# Nanobody variants against a Bacillales Aha1-like domain

A glutamate on one of the target's strands sat at the center of the modelled site, where the starting nanobody's CDR2 and CDR3 both reached it. The target was the Activator of Hsp90 ATPase homologue 1/2-like C-terminal domain-containing protein from Bacillales, and the binder was a 124-residue VHH.

Target sequence: MNDKTPVLTKEIFIECSPKTLFSFFIHPDKMVRWIGQQVLLEPRIGGKYRIDINGENIALGEYKEITPYEKVVLTWGWEGLEIMPPGSSTVEFLLTPQESGTLLTLNHFDIPSEKMTSNDQGWTHYMTRLQRLAEGQNIEPDPWGTGKK

Starting design: QVQLVESGGGLVQAGGSLRLSCAASGFTHKLVAMAWFRRAPGKEREFVAAINWLTGRTFYTDSVKGRFTISRDHAKNTVSLQMNSLRPEDTAVYYCAAARLLTNYASPESYDYWGQGTRVTVSA

Here is the predicted structure of the unmutated complex.
Amino acid sequence: MNDKTPVLTKEIFIECSPKTLFSFFIHPDKMVRWIGQQVLLEPRIGGKYRIDINGENIALGEYKEITPYEKVVLTWGWEGLEIMPPGSSTVEFLLTPQESGTLLTLNHFDIPSEKMTSNDQGWTHYMTRLQRLAEGQNIEPDPWGTGKK
Amino acid sequence: QVQLVESGGGLVQAGGSLRLSCAASGFTHKLVAMAWFRRAPGKEREFVAAINWLTGRTFYTDSVKGRFTISRDHAKNTVSLQMNSLRPEDTAVYYCAAARLLTNYASPESYDYWGQGTRVTVSA
């Protein structure tokens, strides 16, 4: 079968309940702690979001699906980036309950091949920050506040 | 902090079978995946099979589908690879790998921990 349409998949185990983890995707005061310096969220189907990473890299899109404690789906793109504009890709977060925590699965669809490595590295960075934060650790300000993702 | 030890390698004739095992020890509760990779003489390491440690979902490279089966045993903290209908081109050192954060099951860069390897030789 032709597998030329890439999907970026990342999985990480987080020692917190799905309910706790879910809140980091829909509450701006929680989201801004793991990703971005400013966030604006309308967490409802069709609601818009804006994640200002560092004043230069701004993620934009809308919520396509919100299933409490189980799934959040966002359209995803970068303001001003022609190869990956807002709405051009889709990010799916799946929260699967486990005995002592939650398996978080990210699927990011329709990333142009030129942007695969940078989005891969960015999601590793931010999902690791989310894990530490959701597990109750103190985390430092984002060292990538200068435009890396 | 996680140690992986492979076993079960050896010499086998084409058409035969071997079962590889990989025991994980140390701080294993945050593992999300375990996998087998192999390196044939003079070649680069290639993906063979992976299993999501938590859900049991499996992934295989095309050349081993239907012949190899990856499985997990939570009680023993092991992953196994049952290799059937072996061919000379399956000759390689087989490495166990494990990940706490996984990006694409087939990508060796996703795996944080690696074993020392176990040799499999398939004679014609």
């Amino acid at each position: 079968m032709n597998d030329k349409t890439p999907v970026l998949t990342k999985e990480i185990f987080i020692e917190c309940s799905p309910k706790t983890l879910f809140s980091f995707f829909i509450h701006p005061d929680k989201m801004v702690r793991w990703i971005g310096q400013q966030v604006l969220l309308e967490p409802r189907i069709g609601g818009k979001y804006r994640i200002d990473i560092n004043g230069e890299n701004i993620a934009l899109g809308e919520y396509k699906e919100i299933t409490p404690y189980e799934k959040v789906v966002l359209t995803w793109g970068w303001e001003g980036l022609e190869i990956m504009p807002p709405g051009s890709s889709t990010v799916e977060f799946l929260l699967t309950p486990q005995e002592s925590g939650t398996l978080l699965t990210l699927n990011h669809f329709d990333i142009p091949s030129e942007k695969m490595t940078s989005n891969d590295q960015g999601w590793t960075h931010y999902m690791t920050r989310l894990q530490r934060l959701a597990e109750g650790q103190n985390i430092e300000p984002d060292p990538w506040g200068t435009g890396k993702k | 902090q996680v140690q992986l030890v492979e076993s079960g390698g050896g010499l086998v004739q084409a058409g035969g079978s071997l079962r590889l095992s990989c025991a994980a020890s140390g701080f294993t509760h945050k593992l999300v995946a375990m996998a087998w990779f192999r390196r044939a003489p003079g070649k680069e390491r290639e993906f063979v099979a992976a299993i999501n440690w938590l859900t049991g979902r499996t992934f295989y490279t095309d050349s081993v589908k239907g012949r190899f089966t990856i499985s997990r045993d939570h009680a023993k903290n092991t992953v196994s690879l049952q290799m059937n209908s072996l061919r000379p081109e399956d000759t390689a050192v087989y490495y166990c790998a494990a990940a706490r954060l996984l990006t694409n099951y087939a990508s060796p860069e996703s795996y944080d921990y690696w074993g020392q390897g176990t040799r499999v030789t398939v004679s014609a």

That glutamate was target E11, with residues numbered sequentially along each chain and not by an antibody scheme. Every structure and outcome here reflects a computed view of the interface, not a laboratory measurement. Each variant was made from the working design, the best so far, and compared with it.

## Polar contacts at target K10 and E15

T103→E changed a binder CDR3 threonine that hydrogen-bonded to target K10 and rested against it. The bottom line was much poorer predicted binding. The variant could not be placed on the target with confidence. A glutamate might seem a natural partner for lysine, but its length or charge may have been unwelcome here, with target D120 nearby.

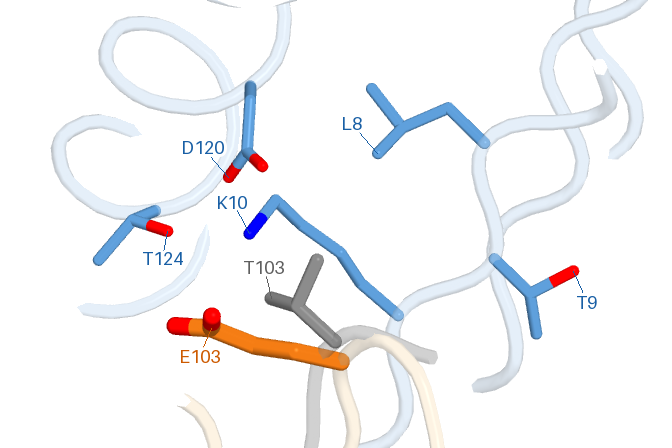
T103→E laid onto the earlier design's pose near target K10, D120 and T124, with the old side chain gray, the new one orange and target residues blue. Here and below, any dashes link polar atoms that lie close in one sampled model; the text counts only contacts that most of the models share.

H29→S shortened a binder CDR1 residue that hydrogen-bonded to target E15. When serine went in, predicted affinity held about level, and the working design kept histidine. Serine lost the bond and only grazed target F13, which suggests that the E15 contact contributed little.

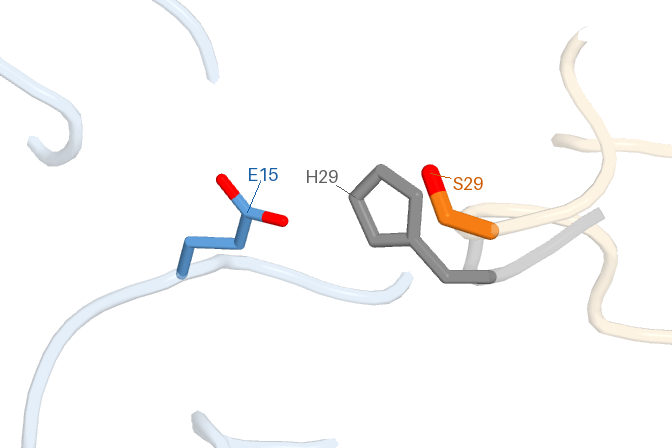
H29→S beside target E15.

## CDR3 along the strand and helix

L102→K replaced a binder leucine whose backbone hydrogen-bonded to the backbone of target E11. With this swap, the modelled association deteriorated sharply, and no reliable arrangement of the complex emerged. Although lysine offered a charge opposite to that of E11, a long, flexible, charged side chain may have supported the backbone pairing poorly.

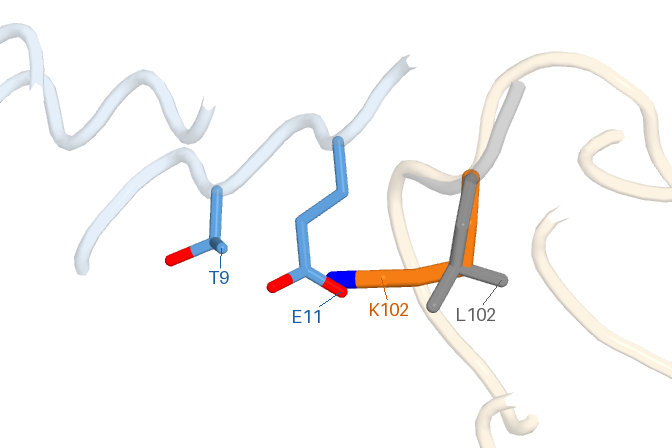
L102→K beside target T9 and E11.

L102→I put an isomer of the same binder leucine at the backbone pairing with target E11. The computed call on binding was favorable, and the swap entered the working design. Isoleucine kept the backbone bond and also packed against E11. Its β-branched side chain favors extended conformations, which may have steadied the pairing.

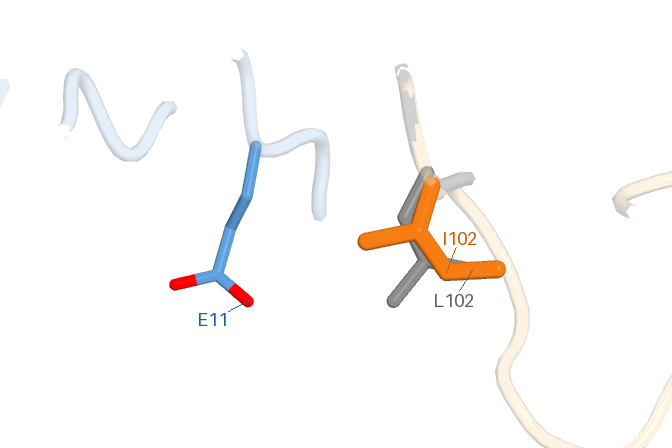
L102→I beside target E11.

R100→K altered a binder arginine that only brushed target E11, I12 and F13. The prediction marked this variant as probably a better binder, and K100 was carried forward with I102. Lysine kept the positive charge and brushed the same residues, so the contacts did not explain the gain.

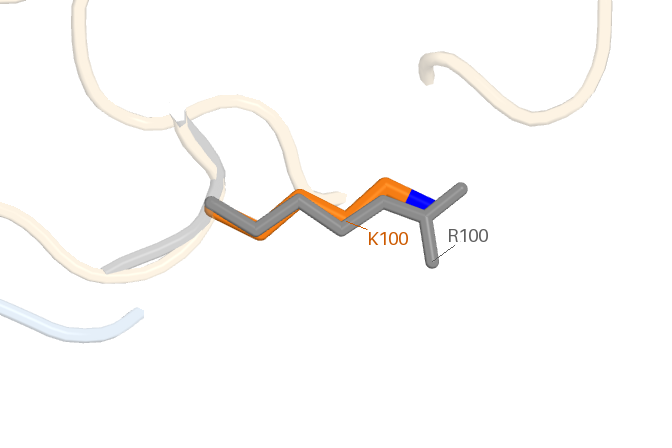
R100→K, with no target residue close enough to be drawn.

L101→R changed a binder leucine that lay against target I12 on the strand and T124 on the helix. The swap seemed to diminish predicted affinity severely, leaving no dependable pose. The space between strand and helix probably suited a moderate hydrophobic side chain better than a long, charged one.

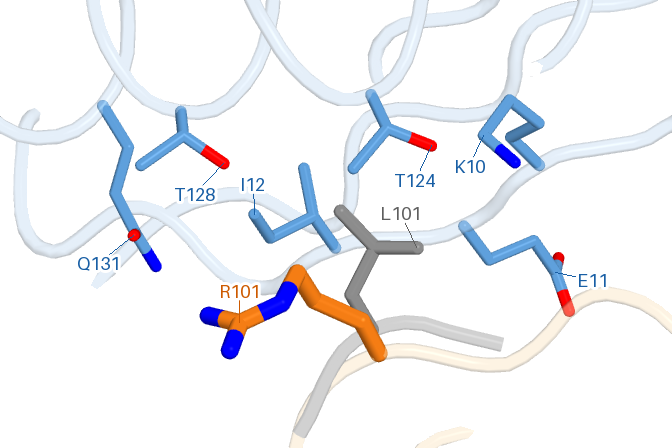
L101→R among target K10, I12, T124, T128 and Q131.

T103→Q put a neutral amide in place of the binder threonine that bonded to and leaned on target K10. The result was far poorer predicted binding. Glutamine hydrogen-bonded to target K10 and D120, but the packing on K10 disappeared, as did that of binder L101 on target T124. Since glutamate and glutamine both fared badly, threonine's short, branched shape probably mattered more than charge alone.

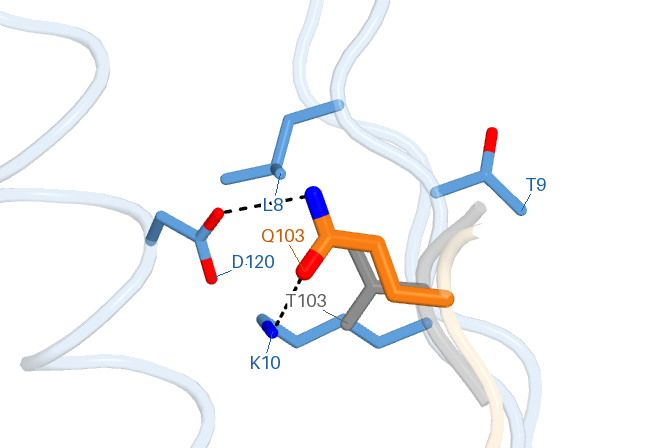
T103→Q near target L8, T9, K10 and D120.

## CDR2 and CDR3 around target E11, Q98 and L103

T55→Y enlarged a binder CDR2 residue that made only glancing contact with target Q98 and L103. When tyrosine went in, expected affinity fell steeply. The complex could not be modelled with confidence, perhaps because the ring needed more room than this position offered.

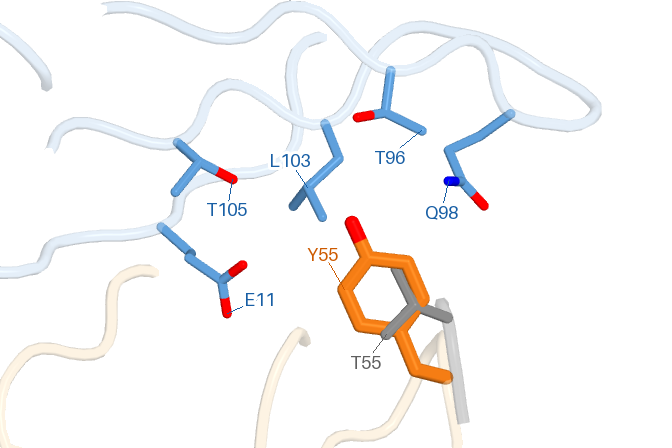
T55→Y near target E11, T96, Q98 and L103.

N52→L exchanged a binder CDR2 asparagine, hydrogen-bonded to target E11, for a nonpolar residue of similar size. With leucine, the predicted association weakened greatly. It scarcely reached E11, and binder Y105 also lost its bond to that glutamate, although binder L101 gained packing against target K10. The likely cost was a carboxylate deprived of polar partners.

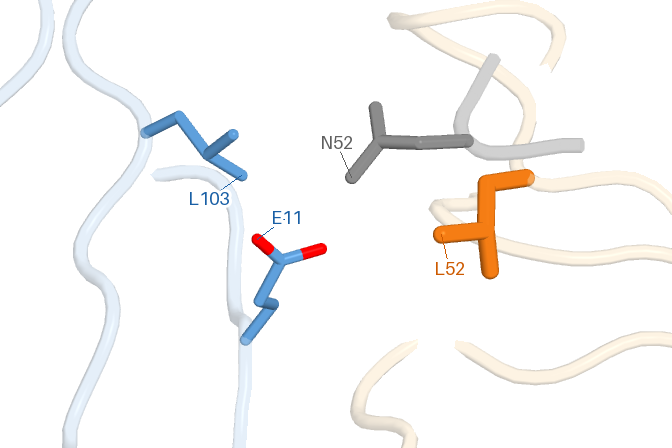
N52→L beside target E11 and L103.

N52→M replaced the same E11-bonded asparagine with a longer, more flexible side chain. Evaluated for predicted binding, it was strongly unfavorable. Methionine only skimmed target E11, and binder L54 no longer packed against target L103. Both swaps at this position pointed to a need for a hydrogen-bond donor facing the glutamate.

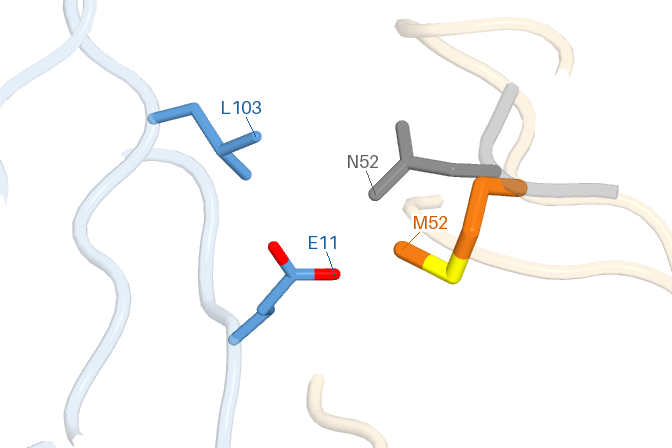
N52→M beside target E11 and L103.

Y105→M removed the binder CDR3 tyrosine that also hydrogen-bonded to target E11. This variant was predicted to be a much worse binder. Methionine hardly met E11, but because ring and hydroxyl went together, this swap alone could not show which mattered.

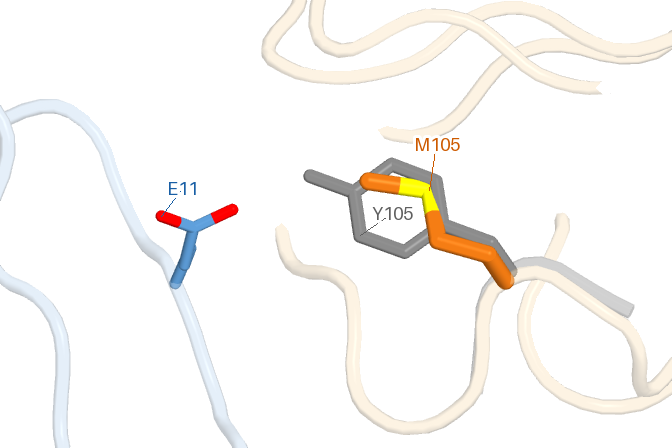
Y105→M beside target E11.

L54→N put a polar residue in place of the binder CDR2 leucine nestled against target F13, Q98 and L103. It appeared to cut modelled affinity heavily. Asparagine retained only the Q98 packing, so the loss probably came from uncovering the hydrophobic patch formed by F13 and L103.

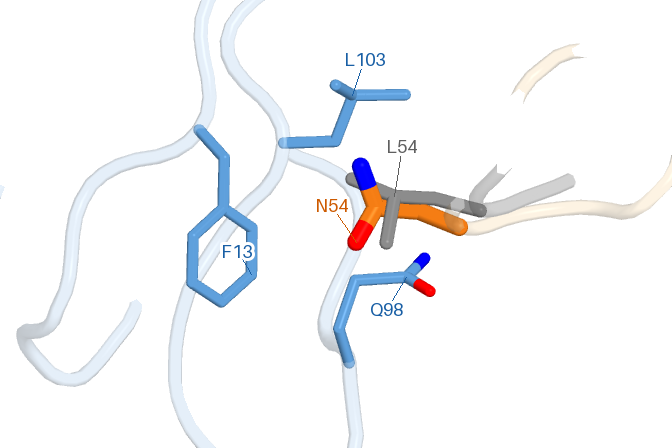
L54→N among target F13, Q98 and L103.

T55→N exchanged the binder threonine at the fringe of target Q98 and L103 for another small polar residue. The bottom line was poorer predicted binding, though the drop was milder than with tyrosine. Asparagine kept only a faint contact with target L103. Such light contacts explained little, and threonine may instead have helped shape the loop.

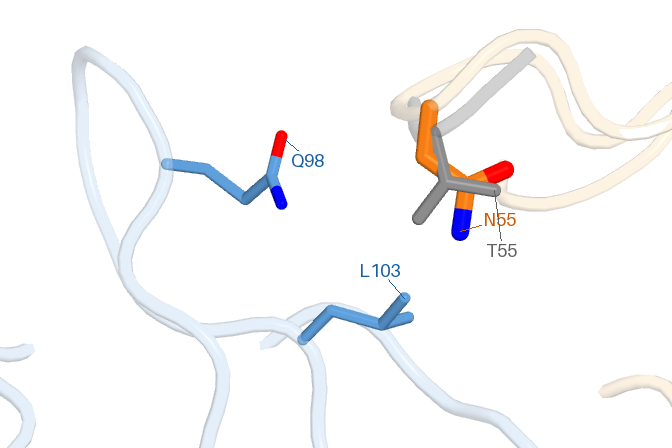
T55→N beside target Q98 and L103.

Y105→F kept the binder's aromatic ring and removed the hydroxyl from the tyrosine bonded to target E11. When phenylalanine went in, predicted affinity dropped sharply. The ring made only slight contact with E11. Taken with the methionine variant, this suggested that the hydroxyl's hydrogen bond was central to the tyrosine's role.

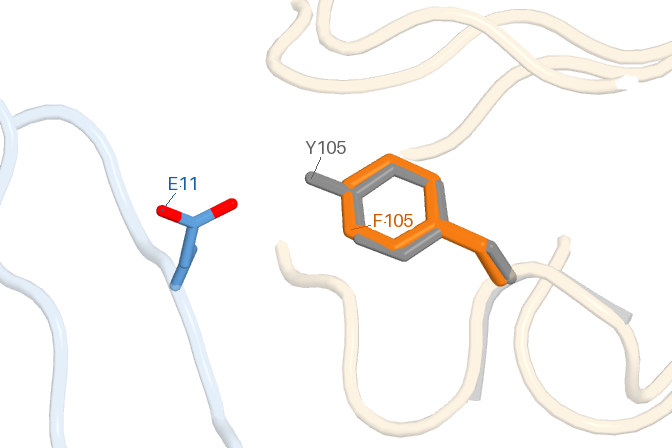
Y105→F beside target E11.

## CDR1 over target I12 and F13

V32→N changed a binder valine that, in the working design, sat against target E11, I12, F13 and L103. With asparagine, the computed association deteriorated badly, and no trustworthy pose remained. An amide was probably costly to bury against this largely nonpolar surface.

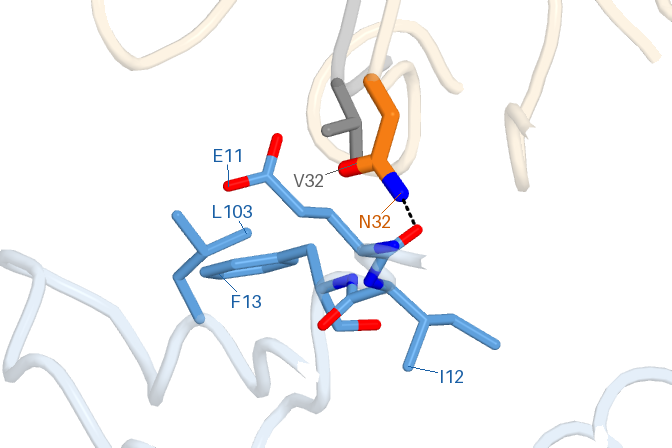
V32→N among target E11, I12, F13 and L103.

V32→M put a longer hydrophobic side chain where that valine met the same target residues. The call on predicted binding was strongly unfavorable, and the binder's placement was again uncertain. Hydrophobicity alone did not seem sufficient, and the position probably needed valine's compact shape as well.

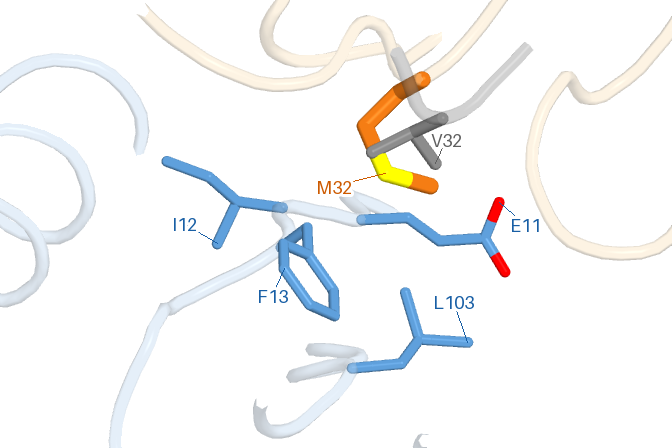
V32→M among target E11, I12, F13 and L103.

## The whole interface

The best design overall carried L102→I and R100→K. Its predicted binding ranked far above that of the starting design, and its interface was modelled with moderate confidence.

Final design: QVQLVESGGGLVQAGGSLRLSCAASGFTHKLVAMAWFRRAPGKEREFVAAINWLTGRTFYTDSVKGRFTISRDHAKNTVSLQMNSLRPEDTAVYYCAAAKLITNYASPESYDYWGQGTRVTVSA

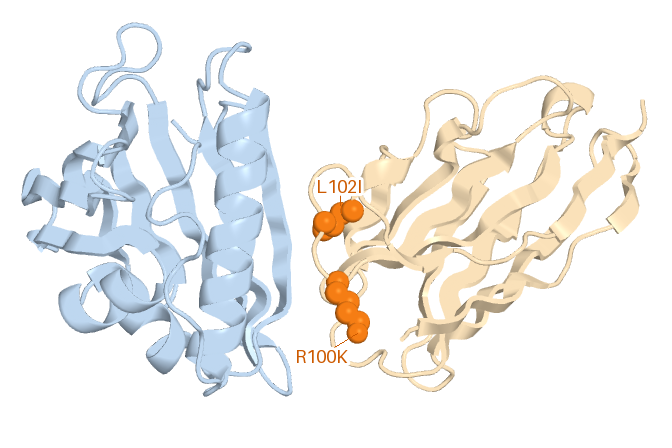
The final complex, with the target pale blue, the binder pale orange and the side chains changed by R100→K and L102→I as orange spheres.

The predictions favored a binder built around target E11, with hydrogen-bonding side chains at binder N52 and Y105 and a backbone pairing at position 102, where isoleucine did best. Around that center they favored well-fitted hydrophobic residues: compact V32 over target I12 and F13, L54 on target F13 and L103, and L101 against target I12 and T124. Threonine was preferred at binder position 103, facing target K10, and at the lightly engaged position 55. Lysine outranked arginine at binder position 100 for no evident reason, and position 29 tolerated serine. Binder K30 kept a salt bridge to target E135, but its contribution was not tested.

The predictions argued against taking hydrogen-bond donors away from target E11, adding charge at binder positions 101 to 103, making binder V32 or L54 polar, and lengthening binder V32, T55 or T103.